User: The target is the CdiI immunity protein domain-containing protein from Gammaproteobacteria, possibly just one domain of it.

Target sequence: MNLKEHTERICSLLEHSSYEEEAESIQDMYYKVEHLETNHAERISALENLISRCHPRWLGDYYIAGLSYQEWTNLIASFKKKLLKEIKRSRN

Starting nanobody: QVQLVESGGGLVQAGGSLRLSCAASGFTEIIFVMAWYRQAPGKEREWVAAINVASGETKYADSVKGRFTISRDNAKNTVYLQMNSLKPEDTAVYYCYVMTENEYWGQGTQVTVSA

Here is the predicted structure of the unmutated complex.
Amino acid sequence: MNLKEHTERICSLLEHSSYEEEAESIQDMYYKVEHLETNHAERISALENLISRCHPRWLGDYYIAGLSYQEWTNLIASFKKKLLKEIKRSRN
Amino acid sequence: QVQLVESGGGLVQAGGSLRLSCAASGFTEIIFVMAWYRQAPGKEREWVAAINVASGETKYADSVKGRFTISRDNAKNTVYLQMNSLKPEDTAVYYCYVMTENEYWGQGTQVTVSA
């Protein structure tokens, strides 16, 4: 699952679980990641924000319909890894 | 070397205030989250407060909401916990926590609140 597909999965799960504001916020941040050039300050800031949400007190606090807590936290951890790979491209 | 150094703990009477500091140094990684946890004797470590470094958003455990404030120095990797209206149940070792790609913990600072 690439970063785009992963983001769409996270947002779909949040929307299905009635967390539409969080899903919209993530979509807005990912739009910047997708449409701004690699070293653009707003793109880097969006990636930092997304990575910061990959924490038990942010994304980890949601109850996701149809997933166990372990399944949800595994998905968040995988998302964090892909975001970290992406932001490292900006530092070159 | 990466270091987290807590300070500001001590003995205080109920109703009093303390301010904890955590200086983060030696980090070459991006810091995403800074937080405070605490552990009372015989209990599991529990989360107290966190700050999202990118957005400045803060979150608090229900037991401290309205009494504790987490903040960060804009120019430094230093996080603070202002603790007001302290209660004996706030007695614990308080730990600084930093999330980068990895997770880091401080050595802890003792807070003791006497009745």

How does this binder sit?

Model: The structures here are computed, and every outcome is a prediction drawn from a modelled interface. Numbering runs sequentially along each chain, without an antibody scheme.

In CDR1, the binder's Phe32 rests against the target's helical residues Glu48, Ile51, Ser52 and Leu84. CDR2 and nearby framework meet the target's loop at Arg57 and Trp58. CDR3 reaches the target's His55 and Lys80, and its Glu101 forms a salt bridge with the target's Lys88. This design is our first baseline.

User: What happens with alanine in place of the binder's Val33 and methionine in place of Glu101?

Model: Predicted affinity decreases. Val33 lies against the target's Ser52, His55 and Trp58, whereas alanine only grazes the first two. Methionine keeps contact with the target's Leu84 but cannot pair with Lys88. Either mutation could be responsible.

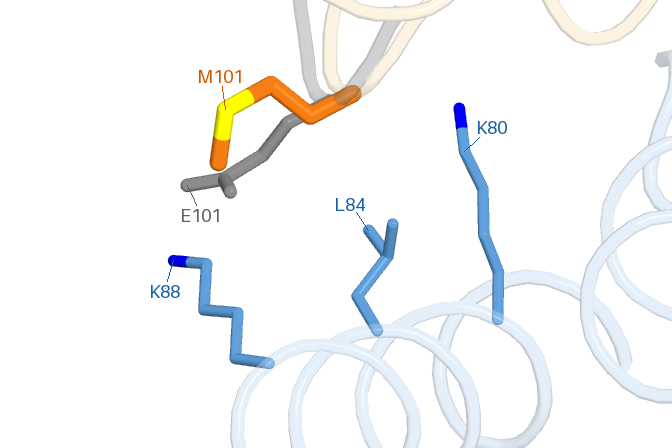
Methionine in place of Glu101 near the target's Lys80, Leu84 and Lys88, with the old side chain gray, the new one orange and target residues blue. Throughout, dashed lines are the polar contacts of just the one model drawn; the description keeps to bonds found in a majority of the models.

User: And leucine in place of Glu57, in CDR2?

Model: The predicted effect is negative. Glutamate both touches and hydrogen-bonds to the target's Trp58. Leucine cannot form that bond and hardly reaches the ring, and backbone hydrogen bonds to the target's Ser52 and Lys80 also disappear.

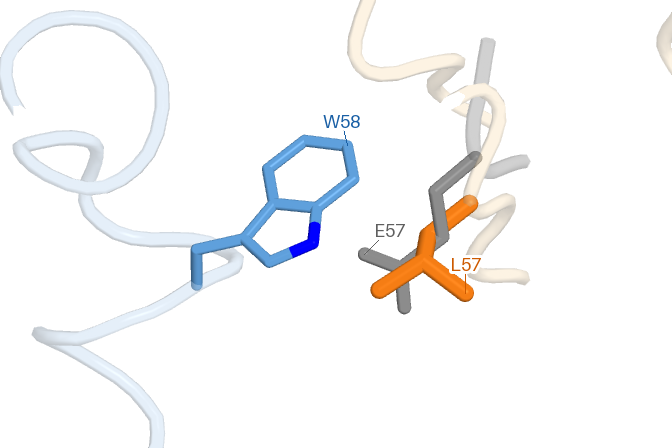
Leucine in place of Glu57, with the target's Trp58.

User: What about valine in place of Ile30, in CDR1?

Model: Predicted affinity is essentially unchanged, and the baseline stays. Isoleucine touches the target's Glu48 and Ile87, while the shorter valine just brushes Glu48, so those contacts seem to contribute little.

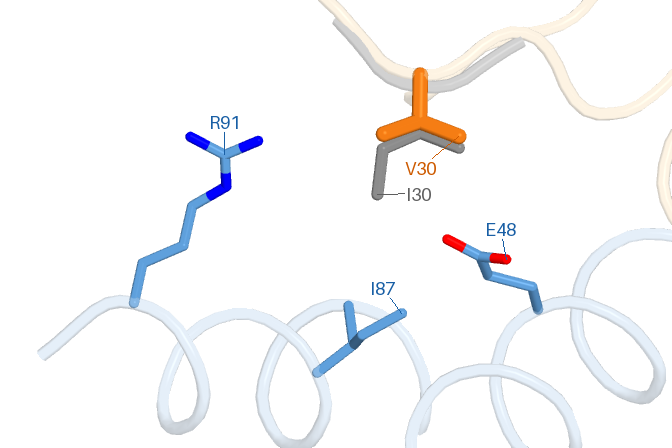
Valine in place of Ile30, with the target's Glu48, Ile87 and Arg91.

User: How does leucine in place of CDR2's Asn52 fare?

Model: Predicted affinity increases. Leucine gives up a hydrogen bond to the target's Ser52 but nestles against both that serine and Trp58, and the binder's Glu57 gains a salt bridge with the target's Arg53. A nonpolar side chain plausibly suits the neighbouring aromatic ring. This candidate becomes the baseline.

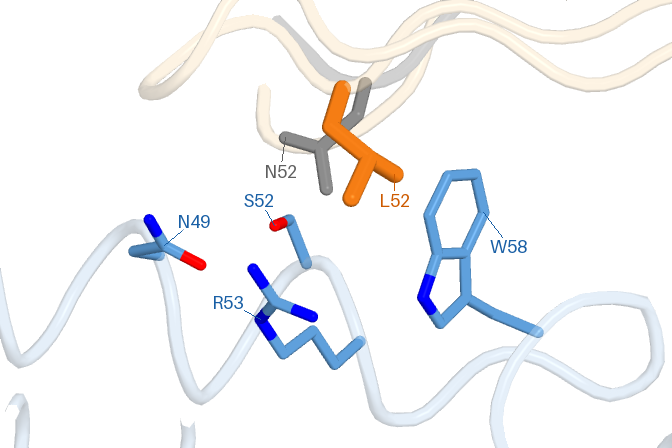
Leucine in place of Asn52, with the target's Asn49, Ser52, Arg53 and Trp58.

User: Suppose the binder has aspartate in place of Ile30.

Model: That has a negative predicted effect. In the current baseline, isoleucine lies against the target's Glu48 and Arg91. Aspartate forms a salt bridge with the arginine but brings its negative charge close to Glu48, and repulsion may outweigh the gain.

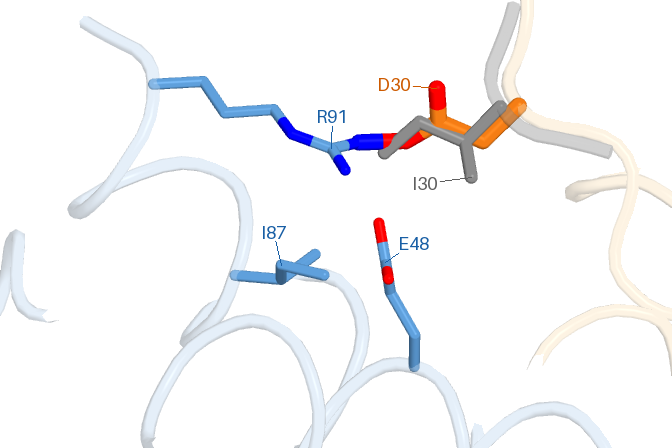
Aspartate in place of Ile30, with the target's Glu48, Ile87 and Arg91.

User: What does leucine in place of Ala54 do in CDR2?

Model: Predicted affinity decreases sharply. Alanine fits against the target's Glu48 and Asn49, but the leucine candidate cannot be placed reliably. A branched, greasy side chain may be a poor match for that polar patch.

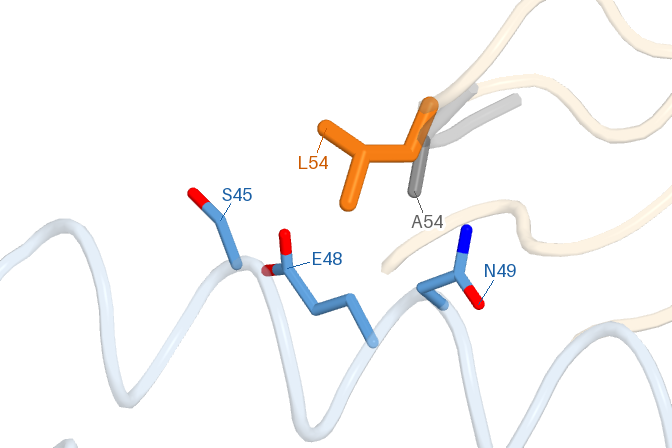
Leucine in place of Ala54, with the target's Ser45, Glu48 and Asn49.

User: And serine in place of Ala54?

Model: The predicted effect is negative. Serine keeps alanine's contacts and adds a hydrogen bond to the target's Asn49, as do the binder's Ser55 and Glu57. The binder's Lys59 loses a salt bridge with the target's Asp61, but the contacts do not clearly explain the result.

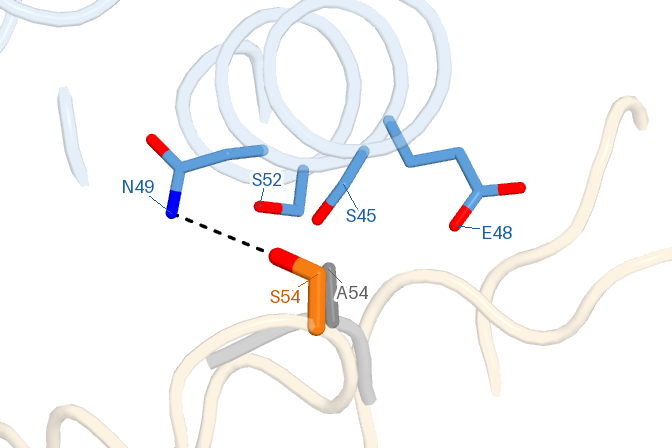
Serine in place of Ala54, with the target's Ser45, Glu48, Asn49 and Ser52.

User: In CDR3, what about leucine in place of Glu101?

Model: There is a large decrease in predicted affinity, with no dependable binding arrangement. Leucine has no charge to sustain the salt bridge with the target's Lys88, which suggests that this pairing helps anchor the binder.

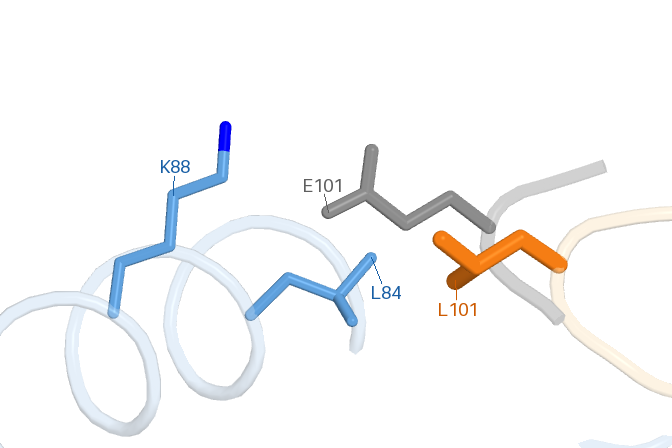
Leucine in place of Glu101, with the target's Leu84 and Lys88.

User: What if CDR2 has tyrosine in place of both Ser55 and Thr58?

Model: Together they have a negative predicted effect. Where serine only skims the target's Asn49, Tyr55 reaches the target's Met29, Lys32, Ser45 and Ala46 and hydrogen-bonds to the Glu42 backbone. Tyr58, like threonine, scarcely meets the target's Trp58. The binder's Lys59 loses its salt bridge, but why the broader contact fails to help is unclear.

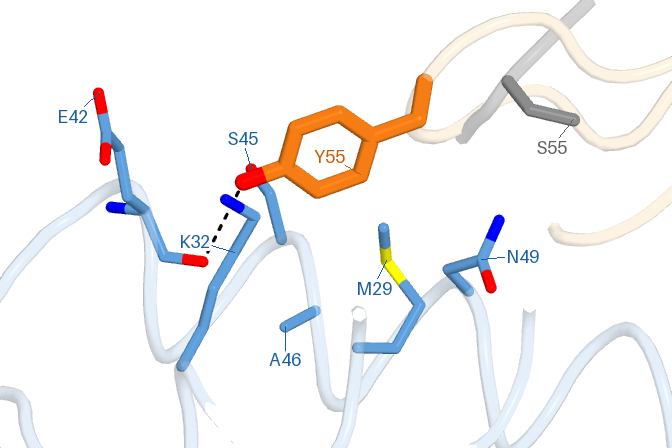
Tyrosine in place of Ser55, with the target's Met29, Lys32, Glu42, Ser45, Ala46 and Asn49.

User: And isoleucine in place of Ser55?

Model: The predicted effect is strongly negative. Isoleucine presses against the target's Asn49, Ser52 and Arg53, while the binder's Glu57 loses its salt bridge with Arg53 and Val33 loses touch with the target's Ser52. The added bulk may disturb its neighbours.

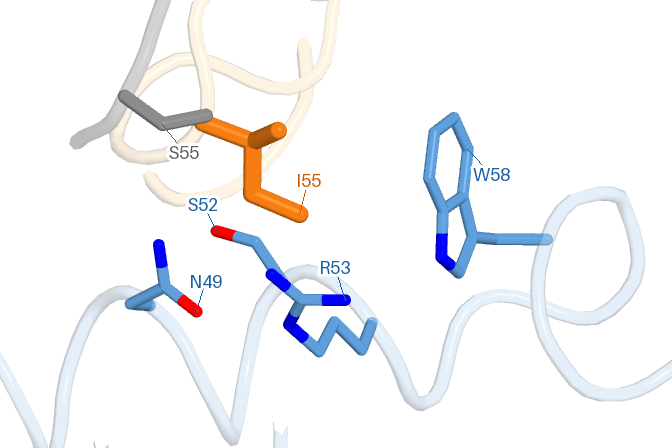
Isoleucine in place of Ser55, with the target's Asn49, Ser52, Arg53 and Trp58.

User: How about alanine in place of Phe32, in CDR1?

Model: Predicted affinity decreases greatly, and the binder's position becomes uncertain. The phenylalanine ring spans the target's Glu48, Ile51, Ser52 and Leu84, so a lone methyl group presumably leaves that partly hydrophobic surface uncovered.

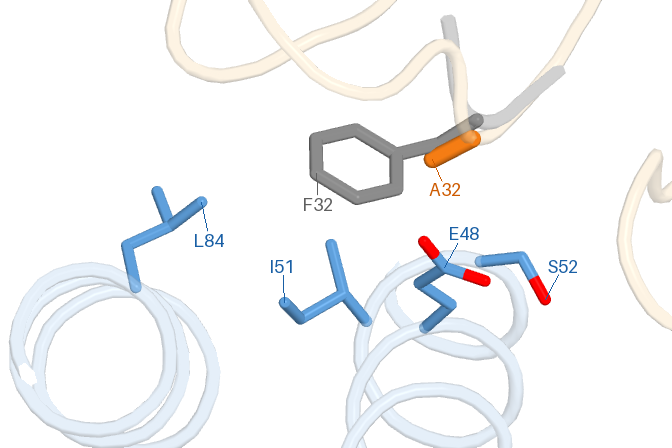
Alanine in place of Phe32, with the target's Glu48, Ile51, Ser52 and Leu84.

User: What does tyrosine in place of the binder's Ile30 do?

Model: It has a large negative predicted effect, and no trustworthy complex emerges. The ring may be too big for the spot isoleucine occupies beside the target's Glu48 and Arg91.

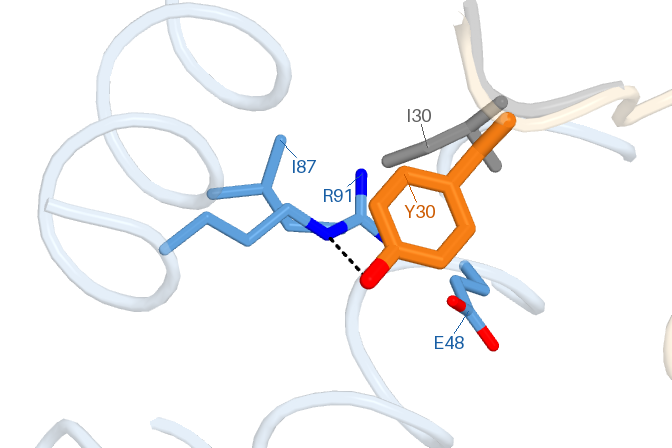
Tyrosine in place of Ile30, with the target's Glu48, Ile87 and Arg91.

User: And serine in place of the binder's Glu57?

Model: Predicted affinity decreases. Serine still touches the target's Trp58 but cannot keep the salt bridge with Arg53. Along with the leucine result, this suggests the position benefits from glutamate's reach and its carboxylate.

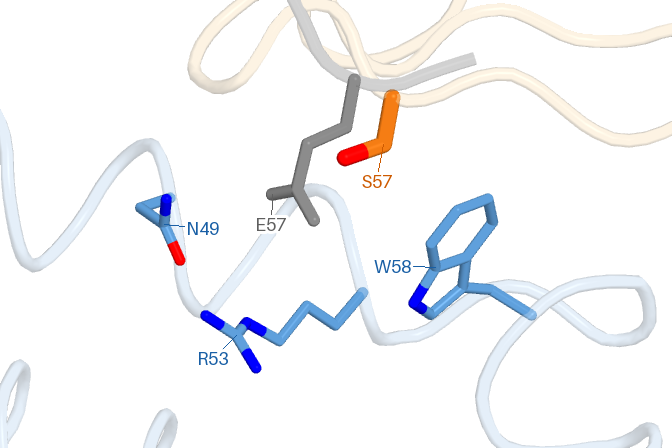
Serine in place of Glu57, with the target's Asn49, Arg53 and Trp58.

User: What about isoleucine in place of Glu101?

Model: The predicted effect is heavily negative. As with leucine, the binder has no reliable placement, again pointing to the lost charge opposite the target's Lys88.

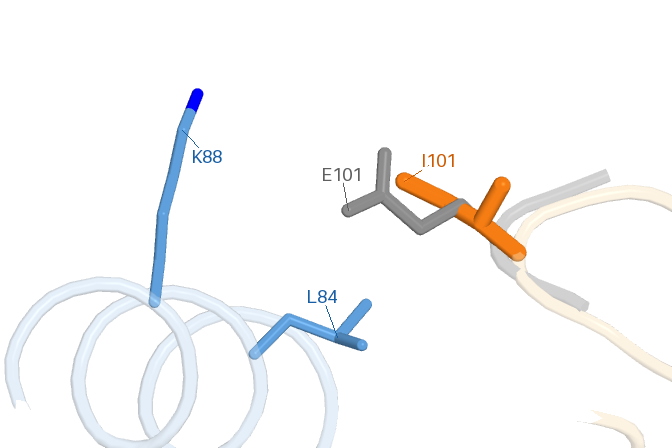
Isoleucine in place of Glu101, with the target's Leu84 and Lys88.

User: Consider leucine in place of the binder's Phe32, with arginine in place of Tyr97.

Model: Predicted affinity decreases steeply, leaving the binding geometry unresolved. Leucine lacks the flat ring that covers the target's Ile51 and Leu84, and arginine adds charge where Tyr97 lightly touches the target's His55. Losing the ring is a plausible cause, though this candidate cannot separate the mutations.

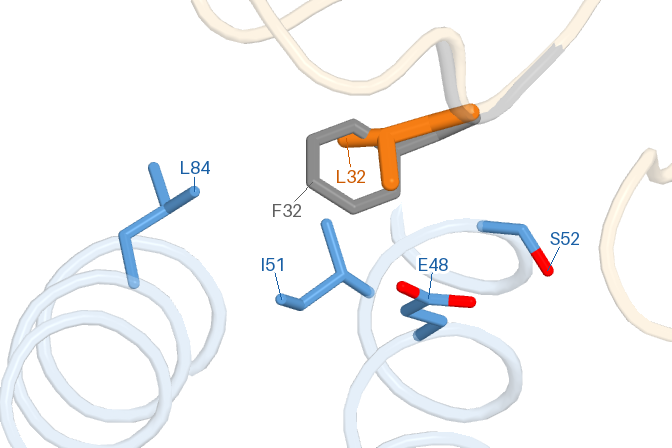
Leucine in place of Phe32, overlaid on the baseline's pose, with the target's Glu48, Ile51, Ser52 and Leu84.

User: Now consider tyrosine in place of the binder's Phe32, with asparagine in place of Ala54.

Model: The predicted effect is positive. Tyrosine retains phenylalanine's contacts. Asparagine keeps alanine's and adds hydrogen bonds to the target's Asn49 and to both the side chain and backbone of Ser45. The binder's Tyr97 also gains a hydrogen bond to the target's His55, although Lys59 loses bonds to the target's Arg57 and Asp61. An amide seems well matched to the polar helix face, but neither mutation is tested alone. Both enter the baseline.

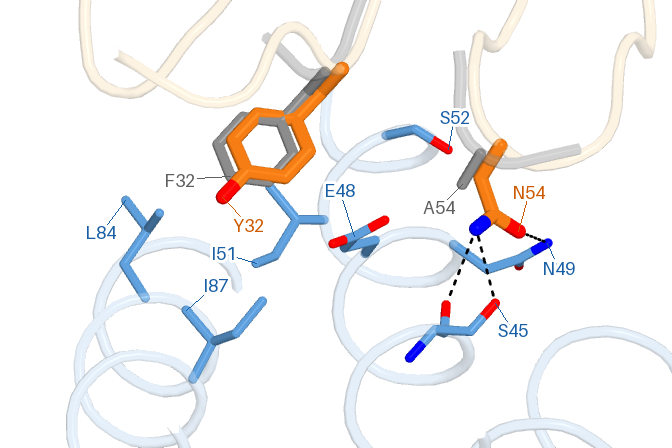
Tyrosine in place of Phe32 and asparagine in place of Ala54, with the target's Ser45, Glu48, Asn49, Ile51, Ser52, Leu84 and Ile87.

User: What happens with asparagine in place of the binder's Ser55?

Model: Predicted affinity decreases markedly. Like serine, asparagine makes only glancing contact, here with the target's Asn49 and Arg53. Farther away, the binder's Ile30, Tyr32 and Met99 lose contact with the target's Glu48, Leu84 and Lys80, respectively. The cost may come from a shift in how the binder sits.

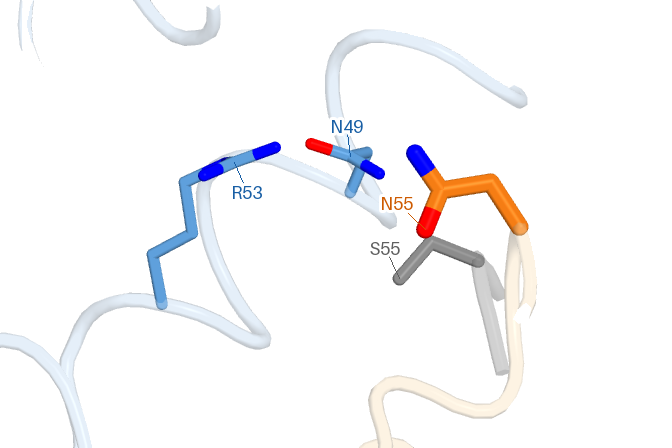
Asparagine in place of Ser55, with the target's Asn49 and Arg53.

User: And tryptophan in place of Leu52, with lysine in place of Asn54, both in CDR2?

Model: The pair's predicted effect is negative. Tryptophan extends leucine's contacts to the target's His55 and Arg57 and hydrogen-bonds to the Ser52 backbone. Lysine forms a salt bridge with the target's Glu48 but forfeits asparagine's hydrogen bonds, and the binder's Glu57 loses its pairing with the target's Arg53. Those losses may outweigh the gains, with either mutation to blame.

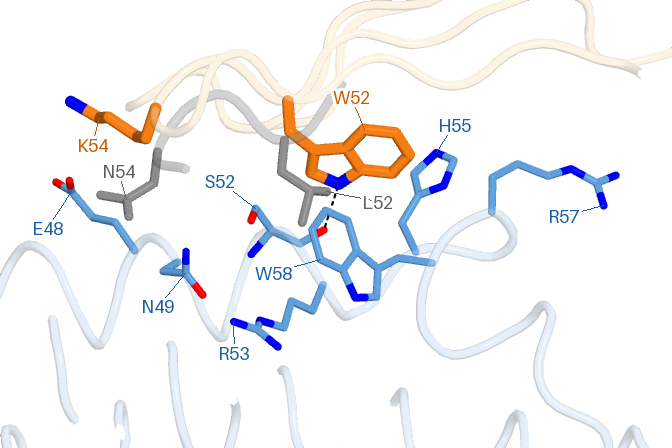
Tryptophan in place of Leu52 and lysine in place of Asn54, with the target's Glu48, Asn49, Ser52, Arg53, His55, Arg57 and Trp58.

User: What about tyrosine in place of Val33, in CDR1?

Model: Predicted affinity increases greatly. In the baseline, valine touches only the target's Ser52. Tyrosine reaches into the target's loop, lying against His55 and Trp58 and hydrogen-bonding to His55 and the Arg57 backbone. A ring with a polar tip appears to satisfy both the aromatic and the polar groups there. This candidate is the new baseline.

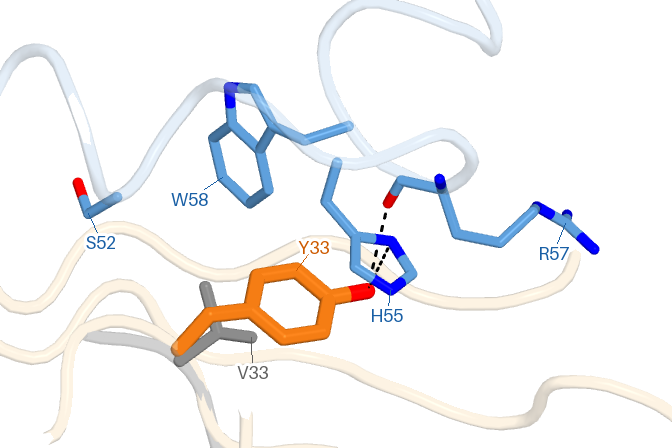
Tyrosine in place of Val33, with the target's Ser52, His55, Arg57 and Trp58.

User: Which design is best overall?

Model: That one, carrying Tyr32, Tyr33, Leu52 and Asn54. Its predicted affinity is far above the starting design's, and its interface is modelled with confidence.

Final sequence: QVQLVESGGGLVQAGGSLRLSCAASGFTEIIYYMAWYRQAPGKEREWVAAILVNSGETKYADSVKGRFTISRDNAKNTVYLQMNSLKPEDTAVYYCYVMTENEYWGQGTQVTVSA

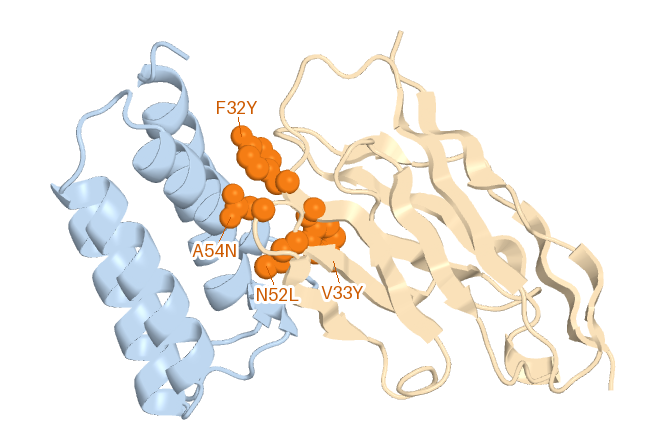
The whole final complex, with the target pale blue, the binder pale orange and side chains that differ from the start as orange spheres.

User: So what does this target want from a binder?

Model: The predictions favor an aromatic ring at binder position 32, covering the target's Ile51 and Leu84, and tyrosine at 33, engaging the target's loop from His55 to Trp58. They favor leucine at binder position 52, beside the target's Trp58, and glutamates at 57 and 101, facing the target's Arg53 and Lys88. Asparagine at binder position 54 appears to suit the target's Ser45 and Asn49, though that evidence comes only alongside Tyr32.

On the binder, they favor keeping serine at 55 and a modest aliphatic residue at 30. They argue against aspartate or tyrosine at 30, removing the ring at 32, leucine or serine at 54, and neutralizing either glutamate. Extra contacts alone are a poor guide, since several candidates gain them and still lose predicted affinity.